Designing a helical minibinder against a WXG100 protein

A tryptophan in the loop between two long helices marks one end of the site on this target, a WXG100 family type VII secretion target from Streptosporangiaceae. From there, a strip of nonpolar side chains runs along the helices, bordered by arginines and acidic residues. The binder had 73 residues in three helices. All structures were computed, and a model's assessment of the interface judged each edit, so nothing here was measured.

Target sequence: MVEPMVSNPQYARLKELLDRTGEAVRQIRQAYLPAVHAMHDGKVWTGPTARDWTADLDRRQRRLLQLAQRAITAVEQELQRHPREVTAAEADQIRRRLAGRL

Starting binder: VEKSIEKKLLALILDSDGSSSGSKFRRYIREMVDDVDYVIRAARRNGGKKPKRKLERLFEKAARIIKKLAEIV

Computed backbone of the complex, before any changes:
């Protein structure tokens, strides 16, 4: 007897997290770029420390983007631990186990 | 209401059975928050009010996006 397959609740939640993380990363890049440009224009911050600050900002931008990629990779690795689909019985068991831990 | 329950379920999934991937995700998100908070503090610490206010608003937008992501987990 072959049981029909349904979405794995754990996988579905992680897939949603991955999608949200990806969208957040895209929005972060769009928000951060104007800030970096404003700093490099010299219209917002000037004086003897502006060059040091600009260099620090560039390092922080690179680190932020590296962390974002690592976060995406971490969720992708977590997704690999869970099948996309399970039987209906398995899905119910998963839901009950998670509800019990709430 | 249902979003609160879904957030709890996600946290349980990420923390399940010593998953290093879930721990890494939470750590990377926290580090992103720390980075953008540092940038905002630096802008406030050394700036006059008007020129640095524009820079603060731009970084605060990025911070809100990152912090919303951190709240999911």
């Amino acid at each position: 007897m072959v049981e029909p397959m349904v979405s794995n609740p754990q996988y579905a939640r992680l897939k949603e997290l991955l999608d949200r993380t990806g969208e957040a990363v895209r929005q972060i890049r769009q928000a951060y770029l104007p800030a970096v440009h404003a700093m490099h224009d010299g219209k917002v911050w000037t004086g003897p420390t502006a060059r040091d600050w600009t260099a620090d900002l560039d390092r922080r931008q690179r680190r932020l983007l590296q962390l974002a990629q690592r976060a995406i990779t971490a969720v992708e690795q977590e997704l690999q631990r869970h099948p996309r689909e399970v039987t209906a019985a398995e899905a119910d068991q998963i839901r009950r186990r998670l509800a019990g831990r709430l | 209401v249902e979003k609160s329950i879904e957030k709890k379920l996600l946290a349980l999934i990420l923390d399940s059975d010593g998953s290093s991937s879930g721990s890494k995700f939470r750590r990377y998100i926290r580090e992103m928050v720390d980075d953008v908070d540092y940038v905002i503090r630096a802008a406030r610490r050394n700036g006059g009010k008007k020129p640095k206010r524009k820079l603060e608003r731009l970084f605060e937008k990025a911070a809100r996006i990152i912090k919303k992501l951190a709240e999911i987990v």

Edits always refer to the binder. Each design was made from the baseline, the best design up to that point, and compared with it.

Y38A left the prediction about level. Tyr38, on the binder's second helix, had hydrogen-bonded to target Asp56 and rested against Arg60, whereas alanine only grazed the arginine. These contacts apparently counted for little, and the starting design remained the baseline.

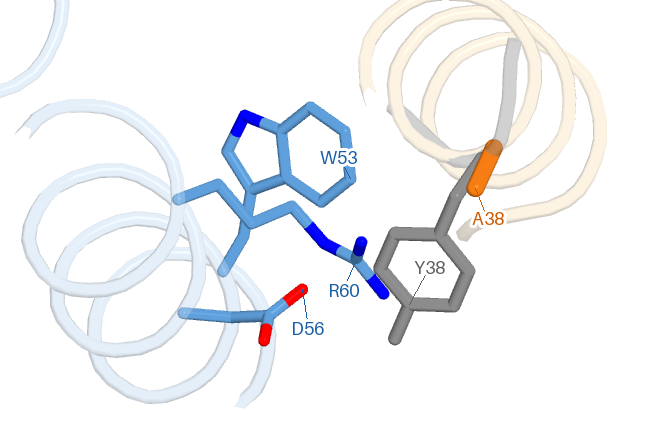
Y38A near target Trp53, Asp56 and Arg60, with the old side chain gray, the new one orange and target residues blue. Each close-up shows one of several predicted models, with close polar atoms joined by dashes; the description keeps to bonds found in a majority of the models.

F59H was predicted to destabilize the complex. On the third helix, Phe59 had packed against target Tyr32, Ala35 and Leu57. Histidine kept only Tyr32, adding a hydrogen bond to it, which was probably poor compensation for putting a polar ring in a nonpolar patch.

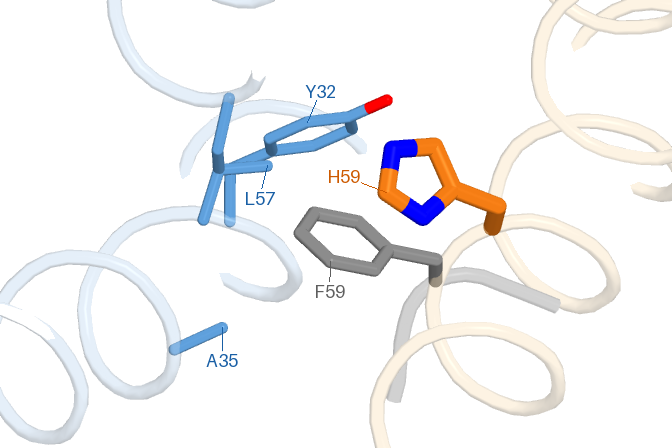
F59H with target Tyr32, Ala35 and Leu57.

Y38I came out about even in the prediction. Isoleucine still lay against target Arg60 but could not bond to Asp56, a second sign that this hydrogen bond was dispensable.

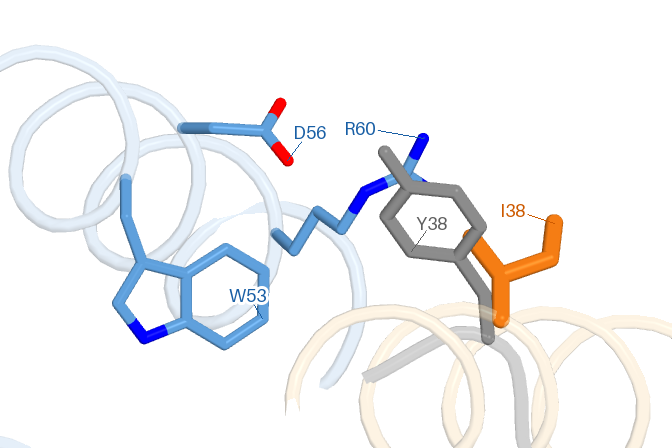
Y38I with target Trp53, Asp56 and Arg60.

L9W+L12Y+P51V came out behind in the prediction. On the first helix, Trp9 kept target Leu98, bonded to its backbone and reached Arg13, but Tyr12 gave up the leucine's packing against Arg101 and Leu102. Val51 met target Val44 as proline had. The loss at position 12 may have mattered, though it was not isolated.

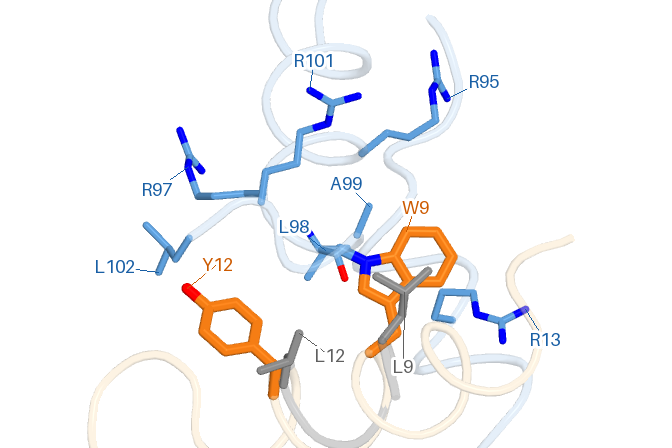
L9W and L12Y near target Arg13, Leu98, Arg101 and Leu102.

I13V was predicted to stabilize the complex and became the baseline. Ile13 had touched target Gln10, Arg13, Leu14 and Leu98. Valine retained Arg13 and Leu14 and made a backbone hydrogen bond to Gln10, while the binder's neighboring Leu14 gained target Leu14 and Val75. Being one carbon smaller may have let the first helix settle more comfortably.

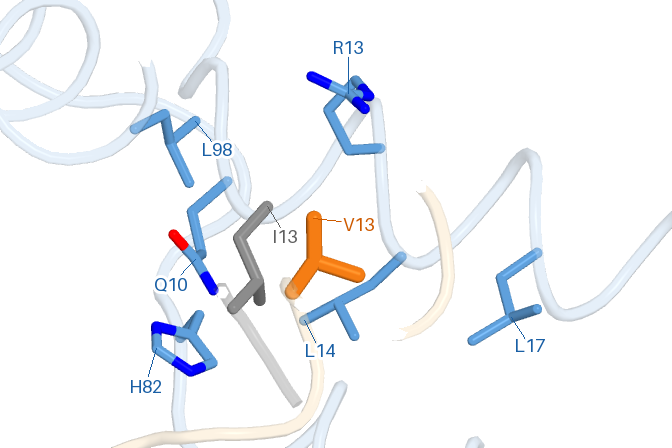
I13V with target Gln10, Arg13, Leu14 and Leu98.

With L12A+V36A+P51D, the prediction hardly moved, and the edits were not kept. Leu12 by now only brushed target Arg101, while Ala12 packed against it and made a backbone hydrogen bond. Position 36 stayed marginal to target Tyr32, and Asp51 still met Val44, so little packing was at stake.

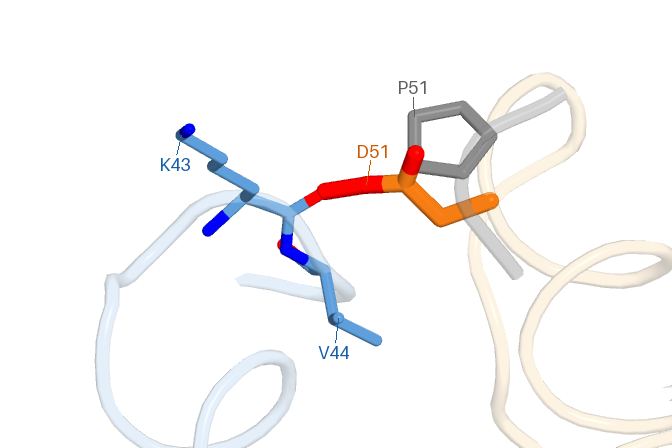
P51D beside target Lys43 and Val44.

K7R+E31M+A62N fell far behind in the prediction. Arg7 found no lasting partner, and Met31 kept target Leu67 but forfeited the salt bridge to Arg63. Asn62 shifted from target Tyr32 to Ala31, bringing a polar amide into nonpolar surroundings. Either of the last two changes could have been costly.

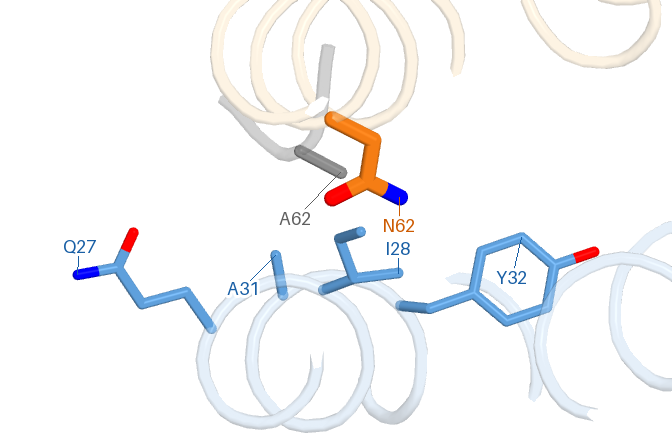
A62N with target Gln27, Ile28, Ala31 and Tyr32.

V39L was predicted to destabilize the complex. Leucine kept the valine's contacts with target Leu57 and Arg60 and added Tyr32, but the binder's Ala62 lost Tyr32 and its Ile66 lost Leu64. On this baseline, the extra bulk may have disturbed the third helix's packing.

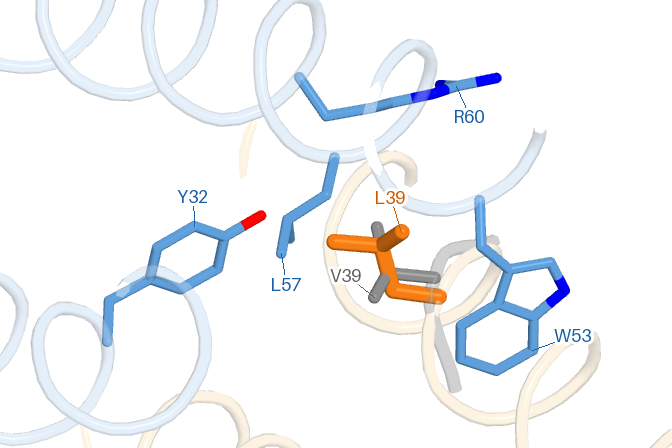
V39L with target Tyr32, Trp53, Leu57 and Arg60.

The prediction put A11M+V39A+L58I behind the baseline. Met11 made no consistent contact, and Ile58 touched target Ala35 just as leucine had. Ala39 lost target Leu57 and scarcely reached Arg60, making a gap there a plausible, though unproven, cause.

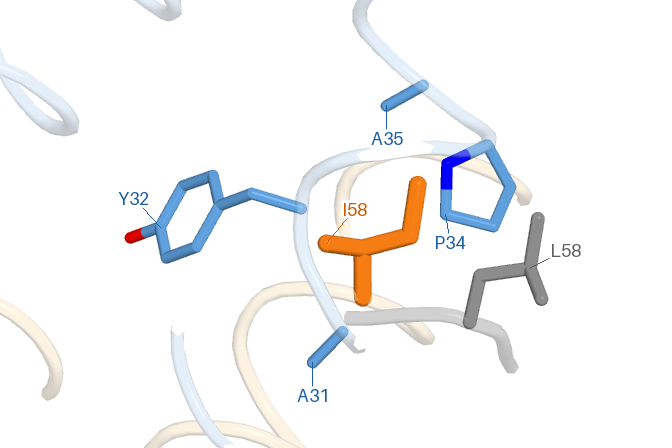
L58I with target Ala31, Tyr32, Pro34 and Ala35.

A62V+I65L+I66V came out ahead in the prediction and became the new baseline. Val62 covered target Ala31 as well as Tyr32. Leu65 and Val66 both held target Ile28, while giving up Ala24 and Leu64, respectively, and the binder's Leu69 now reached Ile28 too. Redistributing nonpolar bulk along the third helix seems to have improved the fit, although no single edit could take the credit.

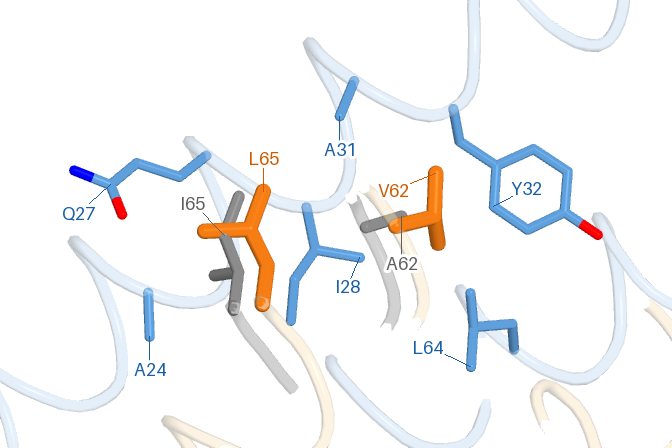
I65L and A62V near target Gln27, Ile28, Ala31 and Tyr32.

E6F+L10R+F25L was predicted to destabilize the complex severely. Position 6 had no stable contact before or after. Arg10 lost the leucine's hold on target Leu17, and Leu25 kept Ala71 and Val75 but no longer reached Thr21. The binder's Leu14 also left target Leu17, suggesting that this end of the interface had loosened.

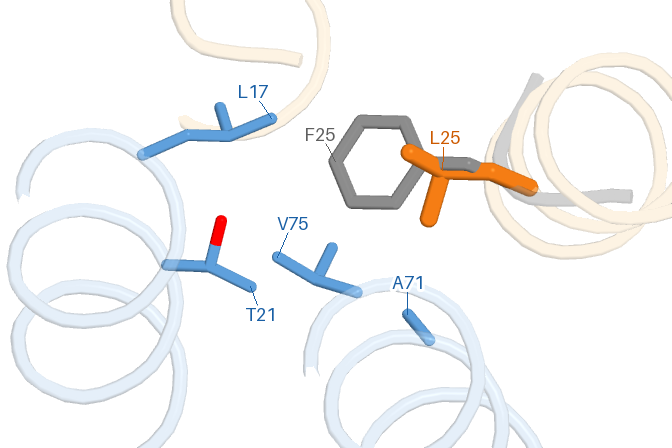
F25L with target Leu17, Thr21, Ala71 and Val75.

L10E, on its own, came out behind in the prediction. Like arginine, glutamate failed to replace the packing against target Leu17. With both charges losing that contact, the position appeared to need a nonpolar side chain.

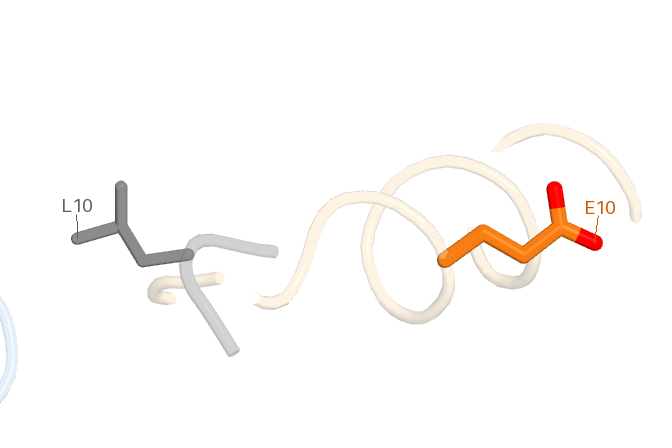
L10E, with the old binder laid onto the new pose and no target residue close enough to draw.

F25Y+V39L+L58M was predicted to stabilize the complex and took over as the baseline. On the second helix, Tyr25 preserved the ring's packing against target Thr21, Ala71 and Val75 and added a hydrogen bond to Thr21. Leu39 exchanged target Arg60 for Tyr32 while keeping Leu57, and Met58 retained Pro34 and Ala35. The new hydrogen bond is an attractive explanation, but it was never tested alone. V39L had been unfavorable earlier, so it was either offset here or better suited to the remodelled third helix.

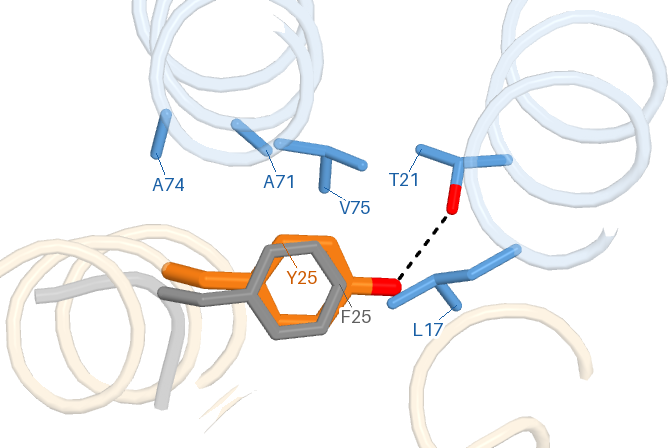
F25Y with target Leu17, Thr21, Ala71 and Val75.

L9E+S19D+L69I came out far behind in the prediction. Glu9 formed a salt bridge with target Arg13 but lost Leu98. In the binder's first loop, Asp19 lost the serine's hydrogen bond to target Glu78 and its contact with Arg81, perhaps because the two acids repelled each other. Ile69 kept target Ala24 but lost Thr21 and Ile28. Any of these losses could have outweighed the salt bridge.

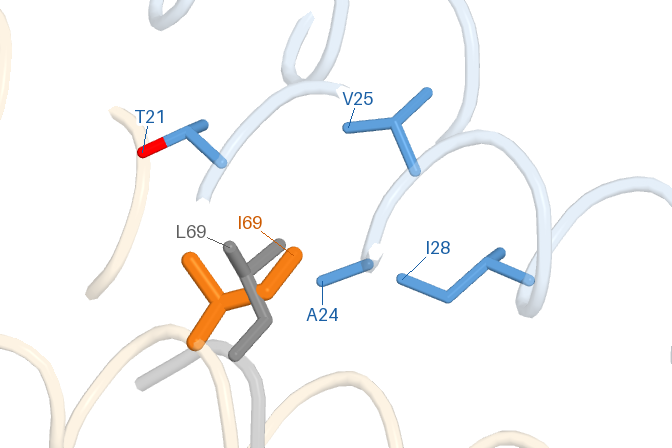
L69I with target Thr21, Ala24, Val25 and Ile28.

For S21D+V62H+L69Q, the predicted destabilization was large. Ser21 had lain against target Glu78, Val62 against Ala31 and Tyr32, and Leu69 against Thr21, Ala24 and Ile28. The model could not place the edited binder reliably, so its new contacts were unknown. An acid beside Glu78 and polar groups at two nonpolar positions were all reasonable suspects.

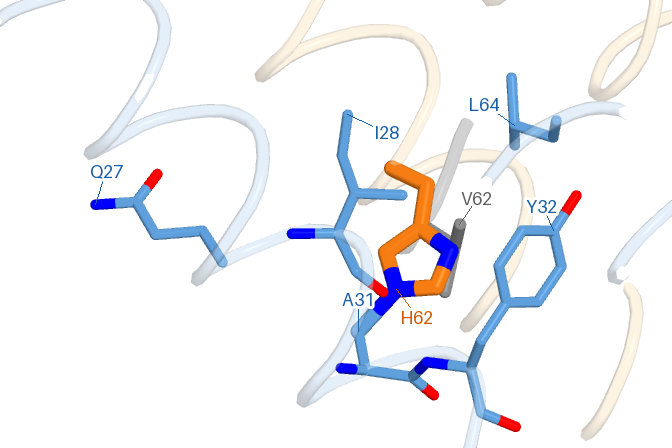
V62H near target Ile28, Ala31 and Tyr32.

S19E+A42R+V66M finished behind in the prediction. Arg42 kept target Trp53 and added a salt bridge to Asp56, while the binder's Tyr38 lost that aspartate. Met66 added target Leu64 to its Ile28 contact. Glu19, like Asp19 before it, lost target Glu78 and Arg81, again hinting that an acid was unsuitable there.

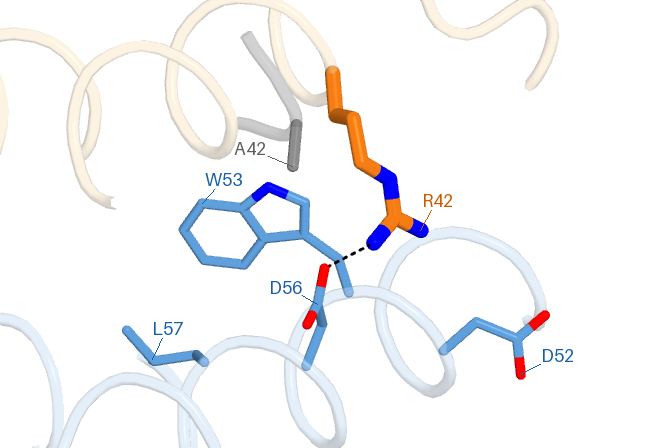
A42R with target Asp52, Trp53, Asp56 and Leu57.

D17Y made no clear difference to the prediction and was not kept. This loop residue bonded to target Arg81 through a backbone hydrogen bond, which survived the swap, so the side chain probably mattered little.

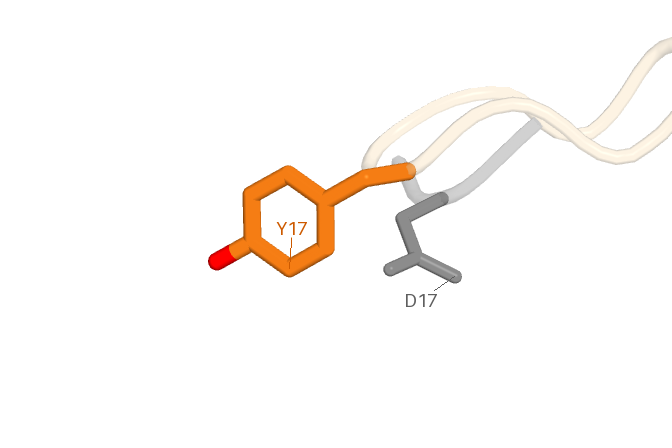
D17Y, with no target residue close enough to draw.

Y28F was predicted to leave the complex about as stable, so the baseline stood. Both rings on the second helix packed against target Leu67, Arg70 and Ala71, suggesting that the hydroxyl added little.

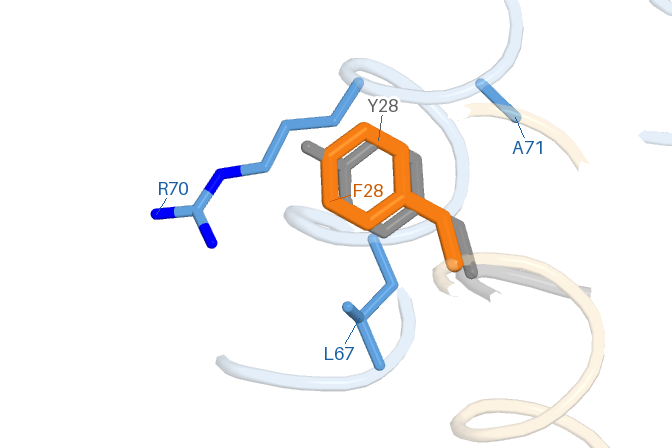
Y28F with target Leu67, Arg70 and Ala71.

E6Q+L14F+I72L came out behind in the prediction. Gln6 shed a like-charge approach to target Glu16, but also a salt bridge to Arg20. Phe14 kept target Leu17 and added Leu14, Val75 and Glu78, while Leu72 added Leu17 to its Arg20 contact. Meanwhile, the binder's Leu12 lost target Leu102, and its Val13 lost Gln10 and Leu98. The larger ring may have displaced the first helix, but the contacts did not settle the cause.

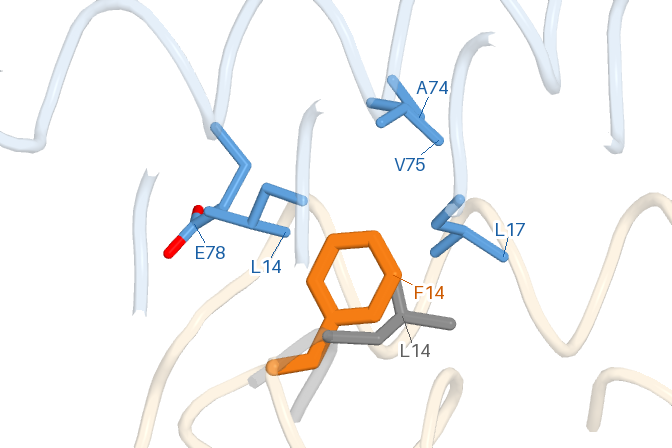
L14F with target Leu14, Leu17, Val75 and Glu78.

The best design therefore carried I13V+F25Y+V39L+L58M+A62V+I65L+I66V. It came out far ahead of the start in the prediction, with a confidently modelled interface.

Final binder: VEKSIEKKLLALVLDSDGSSSGSKYRRYIREMVDDVDYLIRAARRNGGKKPKRKLERMFEKVARLVKKLAEIV

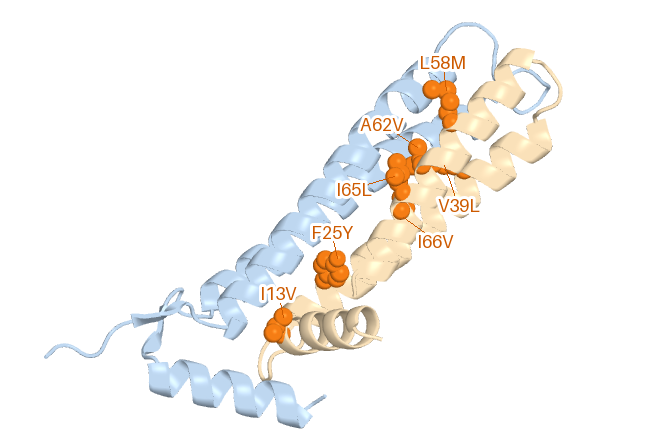
The final complex, with the target pale blue, the binder pale orange and side chains that differ from the start as orange spheres.

The predictions favored a closely fitted nonpolar face along the target's helices. The clearest single-edit evidence supported leucine at binder position 10 against target Leu17, the smaller valine at 13 against Arg13 and Leu14, and phenylalanine at 59 against Tyr32 and Ala35. Combined edits supported Tyr25 bonding to target Thr21, Met58 against Pro34 and Ala35, and aliphatic residues at 39, 62, 65, 66 and 69 around target Ile28, Tyr32 and Leu57. Either tyrosine or phenylalanine served at binder position 28, while 17 and 38 tolerated quite different side chains. The binder's contacts with the loop tryptophan, Trp45, were present at the start and the end but went largely untested.

The predictions disfavored charge at binder position 10 and histidine at 59. Less certainly, they also argued against polar groups at 62 and 69, and against acids in place of Ser19 or Ser21 near target Glu78. Extra bulk and new salt bridges were no guarantee of predicted gain, especially when existing packing was lost.